Substitutions in a minibinder against a coral peptidase domain protein

The target is a peptidase M15C domain-containing protein from Scleractinia.

Target sequence: MNGKWLMLLPLVTCITAARVGDSGKCDVVPFKGENFVNFAHVHTGFESNIARISGYATKCGVKVLVTSSFRKYGKPISGPTVVPPAIDSNHLVGHAIDMNLYEGGVLCNSKCLVHPPAQLKGVRCFISSIQRDSTLRWGGDFHTKDPVHIDDGLNVHNRSLYNIIFISLQKNCK

Starting binder, 66 residues: QTEQEIYDGLVRAKEEANRRNPRRPISMFQFMPLVIEAMDEAEDAGQSLTLANIARVLRRLLREAQ

The predicted pose of the binder on its target:
Amino acid sequence: MNGKWLMLLPLVTCITAARVGDSGKCDVVPFKGENFVNFAHVHTGFESNIARISGYATKCGVKVLVTSSFRKYGKPISGPTVVPPAIDSNHLVGHAIDMNLYEGGVLCNSKCLVHPPAQLKGVRCFISSIQRDSTLRWGGDFHTKDPVHIDDGLNVHNRSLYNIIFISLQKNCK
Amino acid sequence: QTEQEIYDGLVRAKEEANRRNPRRPISMFQFMPLVIEAMDEAEDAGQSLTLANIARVLRRLLREAQ
Repeated sequence: MNGKWLMLLPLVTCITAARVGDSGKCDVVPFKGENFVNFAHVHTGFESNIARISGYATKCGVKVLVTSSFRKYGKPISGPTVVPPAIDSNHLVGHAIDMNLYEGGVLCNSKCLVHPPAQLKGVRCFISSIQRDSTLRWGGDFHTKDPVHIDDGLNVHNRSLYNIIFISLQKNCK
Repeated sequence: QTEQEIYDGLVRAKEEANRRNPRRPISMFQFMPLVIEAMDEAEDAGQSLTLANIARVLRRLLREAQ
């Protein structure tokens, strides 16, 4: 194993294991998958999750219209929202997106996502894929339904990490 | 100092404030914006973002919030 390879391994481990806010820079990055209509802005720790979401969109033959992703604390949400934003939302840490789907030019918004028409096989395929992915949550399954919402549950699975990322992003991102 | 070490120290400051005034406890959600404000104030004063510098400002903000 050559020395350059070994040096890269510790750096990658450091980034994945201890990377909460230690850079002093904004760790929110743009992401646009193959079937995304537009960019999402997500925390670097959500990149693998949104890449899987993008893979499901490609597999199922749907396009993803991102309507929300990373948000600053205290700013009003512009545009239509199905559910008022929670103060501990995964959007505040860049670990969530809100979206609509297109299948064959047909828009599937919140009402459609809850009850997809039978002919929208791609929409059903996509929602099913999210529901079967243990790293993701679909907001249509929430007690208070939010069918446009996809996240990784960081706010409930690791509250300490959520809080550290919140402080870092809200401080360093404009 | 790591961000985890700083965070843990700032949580201890919140816990101390809540022990001093248990009638008006600061929740974790009230605390988080105060940490951001404390970091902004320390930076505006030209101070590095060490636990000591942030905690000094945060303790004042916690008292004001209670």

All structures and binding effects here are model predictions, and none is an experimental finding.

1. Problem: Is there reason to worry that M28->I ruins binding? Solution: No, predicted binding stays about the same. The substitution puts a branched hydrophobic side chain in place of a flexible one in the binder's second helix. Neither version has a reliable placement on the target, so there are no contacts to compare. The starting design remains the baseline.

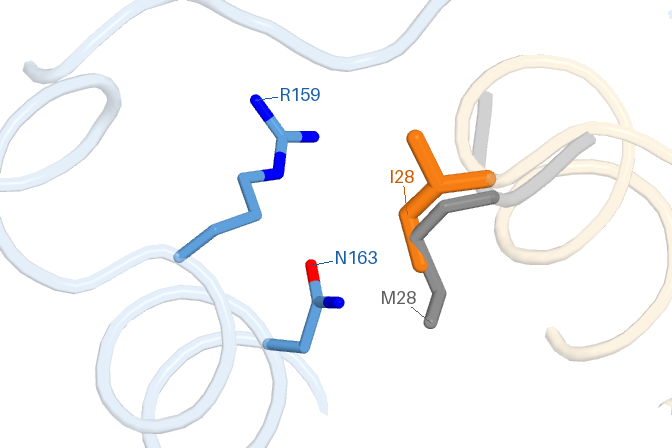
M28->I near target R159 and N163, with the old side chain in gray, the new one in orange and target residues in blue. The close-ups each come from a single predicted structure, whose polar contacts are dashed; some don't hold up in repeat predictions, and the text doesn't count them.

2. Problem: Could E3->A with Y7->F weaken the interaction with the target? Solution: Yes, the model suggests so. The binder's first helix loses a carboxylate and a hydroxyl together. Its placement is still uncertain, so contacts cannot explain the decline, and neither substitution can be singled out. Both are dropped.

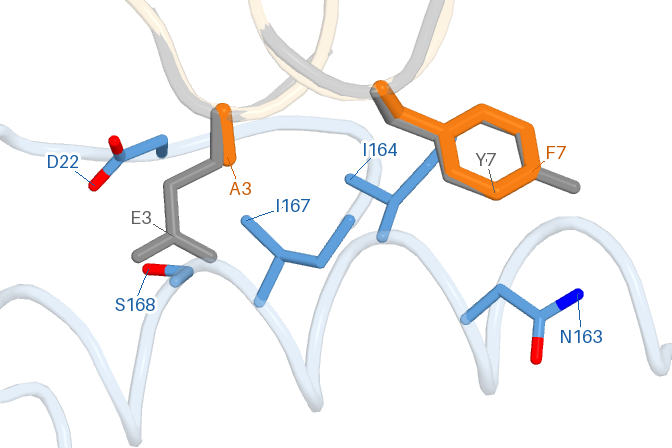
E3->A and Y7->F near target D22, N163, I164, I167 and S168.

3. Problem: Is this binder improved by P33->K? Solution: It appears not; predicted binding worsens. A rigid proline in the second helix gives way to a long, positively charged side chain. With no dependable pose before or after, the cause is unclear, and P33 stays.

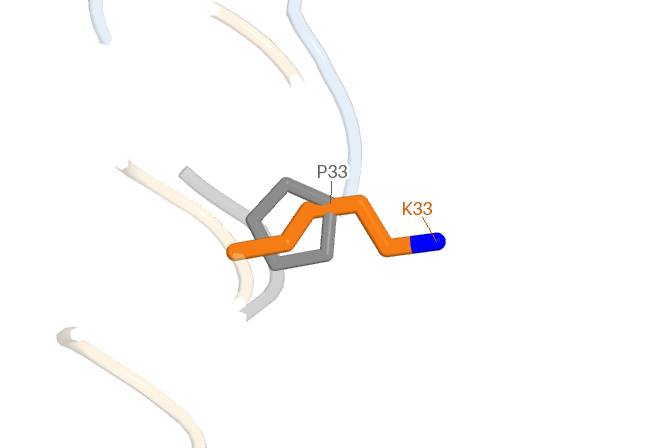
P33->K, with no target residue near enough to draw.

4. Problem: Is E3->L with M32->V expected to enhance or reduce affinity? Solution: It is expected to reduce it. The first helix trades a charge for a hydrophobic group, and the second gets a shorter, branched side chain. The variant finds no settled position that would explain the loss, and it is set aside.

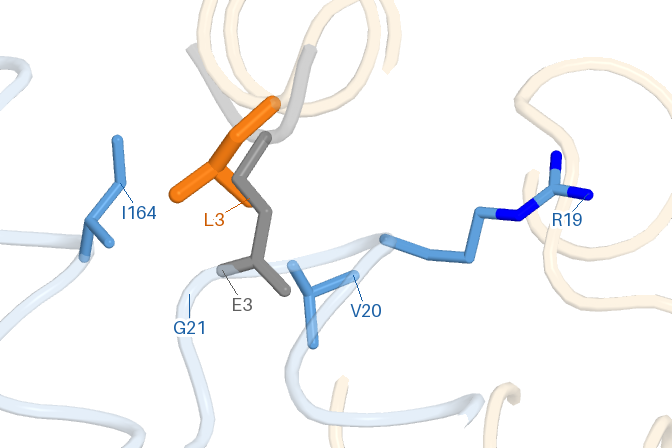
E3->L near target R19, V20, G21 and I164.

5. Problem: Is M32->V alone likely to make the binder stickier? Solution: No, it is predicted to be less sticky. This substitution is therefore unfavorable even without E3->L. Valine has less reach than methionine and suits a helix less well, but the pose is too uncertain to test either explanation. The baseline keeps M32.

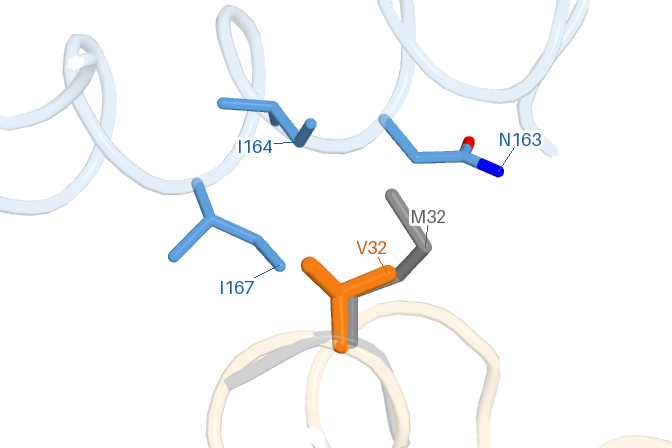
M32->V near target N163, I164 and I167.

6. Problem: Should we fear that V35->T wrecks binding? Solution: No, predicted binding improves greatly. The binder now takes a well-defined position, with T35 in its second helix resting against I167 on a target helix. Threonine is close to valine in shape, with a hydroxyl replacing a methyl. No hydrogen bond to the target appears for that hydroxyl, so the contact alone does not explain so large a gain. This variant becomes the baseline.

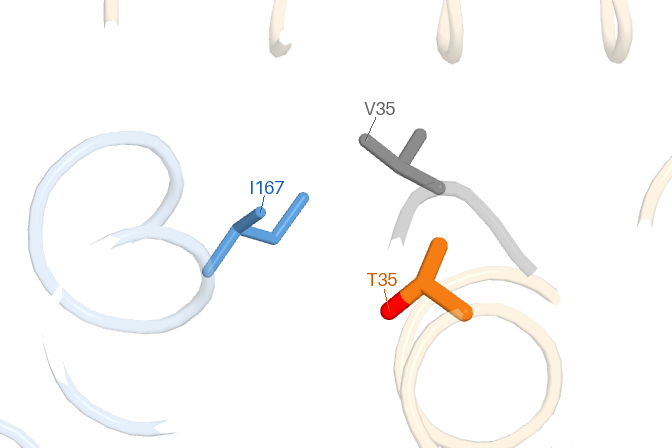
V35->T beside target I167.

7. Problem: Could E3->K weaken the interaction? Solution: That is unlikely; modelled binding stays similar. Binder E3 forms a salt bridge with target K171, hydrogen-bonds to S23, S168, N172 and the G24 backbone, and lies against V20 and D22. K3 retains the bond to S168 and leans on target I164. As the binder shifts, its L49 leaves target K171, but its D40 pairs with that lysine, its Y7 bonds to target N163, and its I36 meets target I167. These gains may offset the losses. The baseline is unchanged.

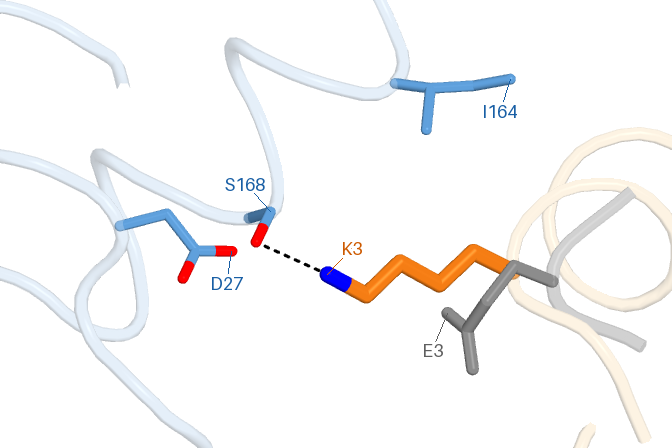
E3->K near target D27, I164 and S168.

8. Problem: Does F29->V improve this binder? Solution: It appears so in the model. Binder F29, in the second helix, sits against I87 in a target loop. The smaller V29 has no lasting contact with the target, and binder M32 loses touch with I87 too. The ring may have been awkward to accommodate, but the lost contacts do not themselves account for the gain. V29 joins T35 in the baseline.

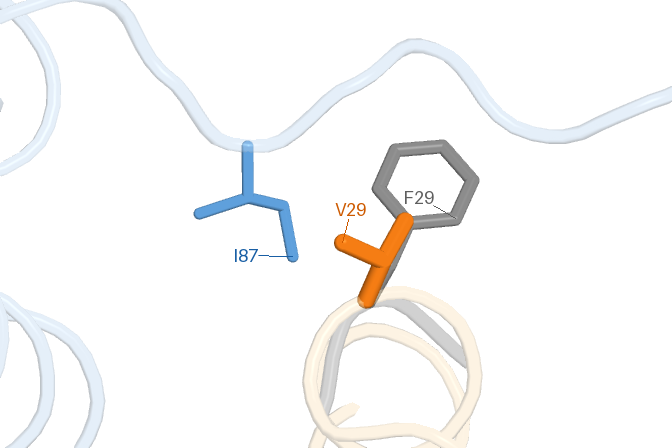
F29->V beside target I87.

9. Problem: Is M32->K expected to raise or lower affinity? Solution: It is expected to lower it sharply. Binder M32 lies across target N163, F166 and I167, a largely hydrophobic helical surface, and with lysine the binder has no reliable pose. In this baseline, the charged tip may be unable to reach a partner while the rest of the side chain covers that patch. The variant is discarded.

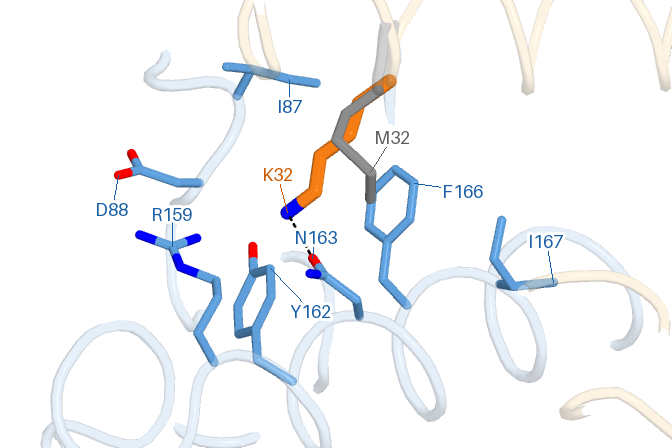
M32->K among target I87, D88, Y162, N163, F166 and I167.

10. Problem: Is M32->S likely to make the binder stickier? Solution: No, it is predicted to be far less sticky, and the pose becomes uncertain. Serine is small and polar, and probably cannot cover target N163, F166 and I167 as methionine does. The baseline stands.

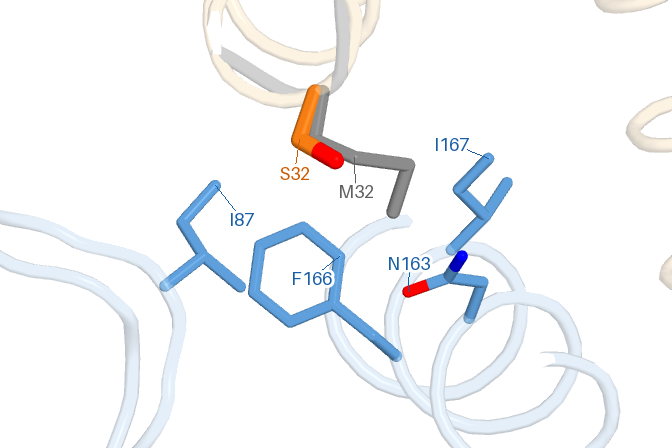
M32->S near target I87, N163, F166 and I167.

11. Problem: Is there cause for concern about M32->D? Solution: Yes, binding is predicted to worsen greatly. Methionine's contacts with target N163, F166 and I167 give way to an unsettled pose. Aspartate is short and holds its charge close to the backbone, which plausibly makes it a poor neighbor for the phenylalanine and isoleucine. M32 is retained.

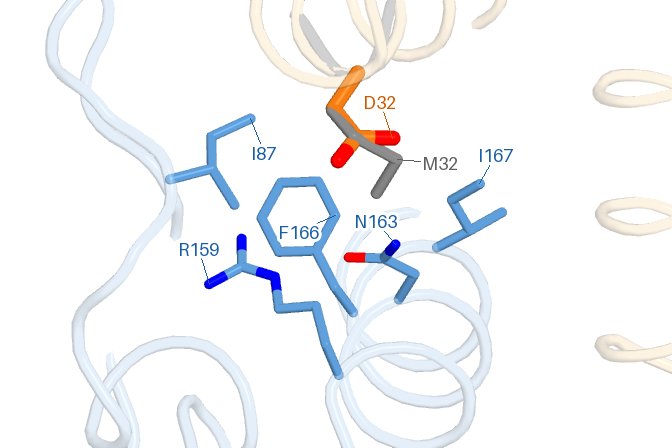
M32->D near target I87, R159, N163, F166 and I167.

12. Problem: Could P33->V with T35->E weaken the interaction? Solution: Yes, the prediction is a large loss. In the baseline, binder P33 rests on target P84 and I87, and binder T35 on target I167. The variant has no dependable placement. A carboxylate beside I167 could be costly, as could a branched valine at position 33, but their effects cannot be separated. Neither is kept.

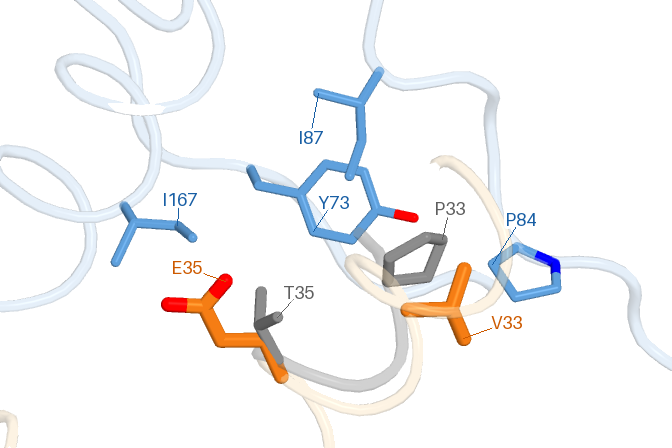
P33->V and T35->E near target Y73, P84, I87 and I167.

13. Problem: Is the binder improved by E3->V with I54->D? Solution: It appears not; computed binding is much worse, and the pose is no longer defined. Valine cannot make binder E3's hydrogen bonds or its salt bridge with target K171. Binder I54, in the third helix, only grazes K171. Since E3->K was tolerated, a charge at 54 disturbing the binder's own packing is a reasonable suspicion, though an untested one. Both substitutions are dropped.

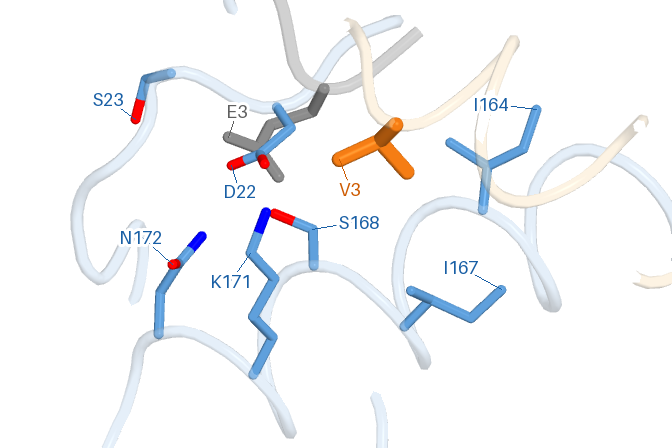
E3->V near target D22, S23, S168, K171 and N172.

14. Problem: Is E3->Q with P33->E expected to enhance or reduce affinity? Solution: It is expected to reduce it severely, leaving no trustworthy pose. Glutamine could still hydrogen-bond to target S23, S168 and N172, but cannot form a salt bridge with K171. Glutamate at 33 brings a charge to where proline touched the nonpolar target residues P84 and I87. That looks the harsher change, although this variant cannot isolate it. The baseline does not change.

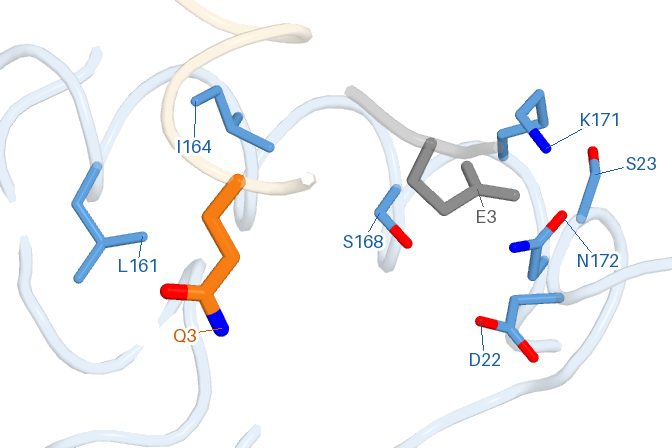
E3->Q near target D22, S23, S168, K171 and N172.

15. Problem: Is M32->K with P33->L likely to make the binder stickier? Solution: Yes, it is predicted to be stickier. Binder K32 covers target N163, F166 and I167 as methionine did, while adding a hydrogen bond to N163 and a salt bridge with loop residue D88. Binder L33 lies against target Y73 and F166, whereas proline touched P84 and I87. The pose shifts: binder Q1 and E3 let go of target S23, and E3 also leaves S168. Binder Q4 now bonds to target S160, and binder Y7 rests on S160 and bonds to N163. Because M32->K alone was strongly unfavorable, leucine may seat the helix so that the lysine can reach D88. P33->L is not tested alone, and the pair enters the baseline together.

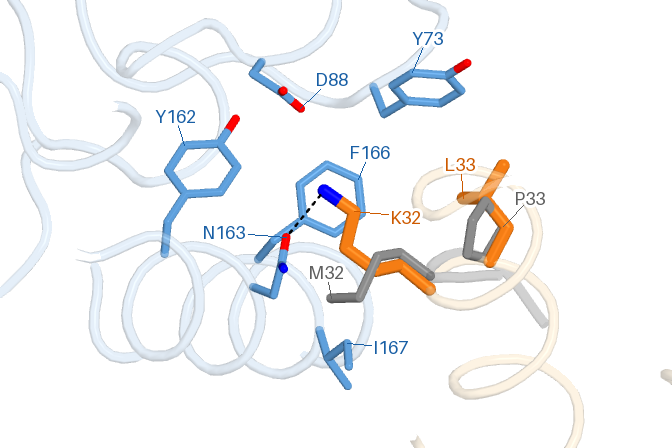
M32->K and P33->L among target Y73, D88, Y162, N163, F166 and I167.

16. Problem: Should we worry that L49->Q ruins binding? Solution: Yes, predicted binding falls steeply and the binder's placement becomes unreliable. L49, in a binder loop, only brushes target K171, too slight a contact to explain this. The leucine may instead support the binder's fold in a way that polar glutamine cannot. L49 stays.

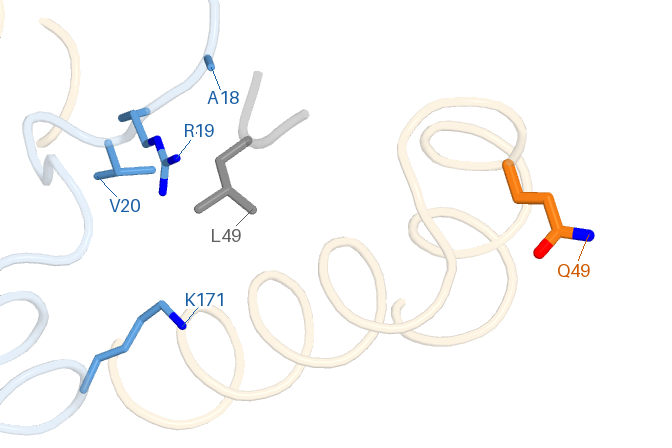
L49->Q near target A18, R19, V20 and K171.

17. Problem: Could R60->Q weaken the interaction? Solution: Probably not; modelled binding is about the same. Neither residue at this position in the third helix keeps in contact with the target, which fits the lack of effect. The pose moves and binder Q4 loses its hydrogen bond to target S160, at no evident cost. The baseline keeps R60.

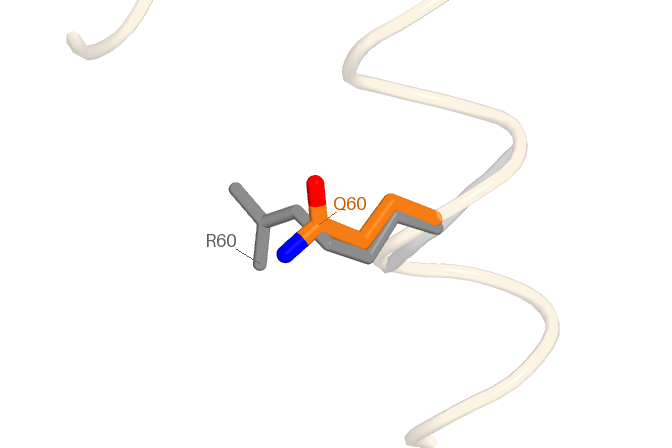
R60->Q, with no target residue within drawing range.

18. Problem: Is this binder improved by E3->S? Solution: It appears not; the prediction hardly changes. In this baseline, binder E3 lies against target V20, G21 and I164. S3 touches target R19 and V20 and hydrogen-bonds to the V20 backbone, while binder L49 picks up G21. One set of contacts seems to stand in for the other, and E3 is retained.

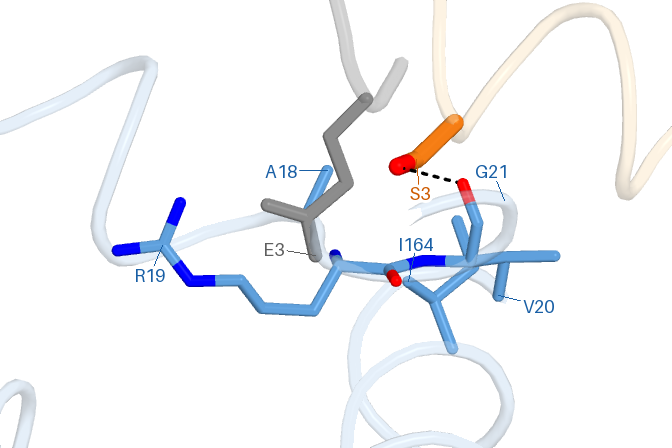
E3->S near target A18, R19, V20, G21 and I164.

The best design overall is variant 15, carrying F29->V, M32->K, P33->L and V35->T. It has a confidently modelled interface and is predicted to bind far better than the starting design.

Final sequence: QTEQEIYDGLVRAKEEANRRNPRRPISMVQFKLLTIEAMDEAEDAGQSLTLANIARVLRRLLREAQ

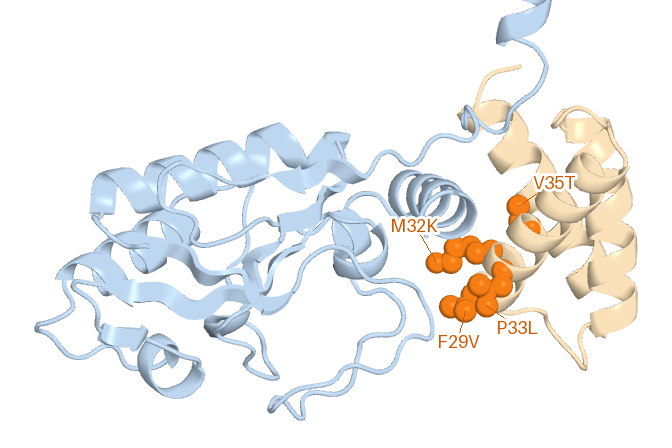
The final complex, with the target in pale blue, the binder in pale orange and side chains that differ from the start as orange spheres.

The predictions favor a binder that covers the target's helical surface from S160 to K171 and reaches the loop residues Y73, I87 and D88. The binder's second helix carries most of this interface. Position 32 suits a long side chain that can span target N163, F166 and I167: methionine, or lysine when paired with leucine at 33 against Y73 and F166. Threonine is favored at 35, on target I167. Valine is preferred to phenylalanine at 29, and in the final pose it touches target Y73 and I87.

Other contacts are present in the model but less well tested. Binder M28 rests on target N163, and I36 on I167, Q170 and K171. Binder M39 also lies against target K171, while the acidic D40 and E43 form salt bridges with it. From the first helix, Y7 lays its ring along target S160, N163, I164 and I167 and hydrogen-bonds to N163, and Q4 bonds to S160. Position 3 tolerates lysine or serine in the baselines tried, and position 60 tolerates glutamine.

The predictions argue against short side chains at 32, lysine at 32 while proline remains at 33, and glutamine in place of L49. Charges at 33, 35 and 54 also warrant caution, although that evidence comes from paired substitutions or from a binder with no settled pose.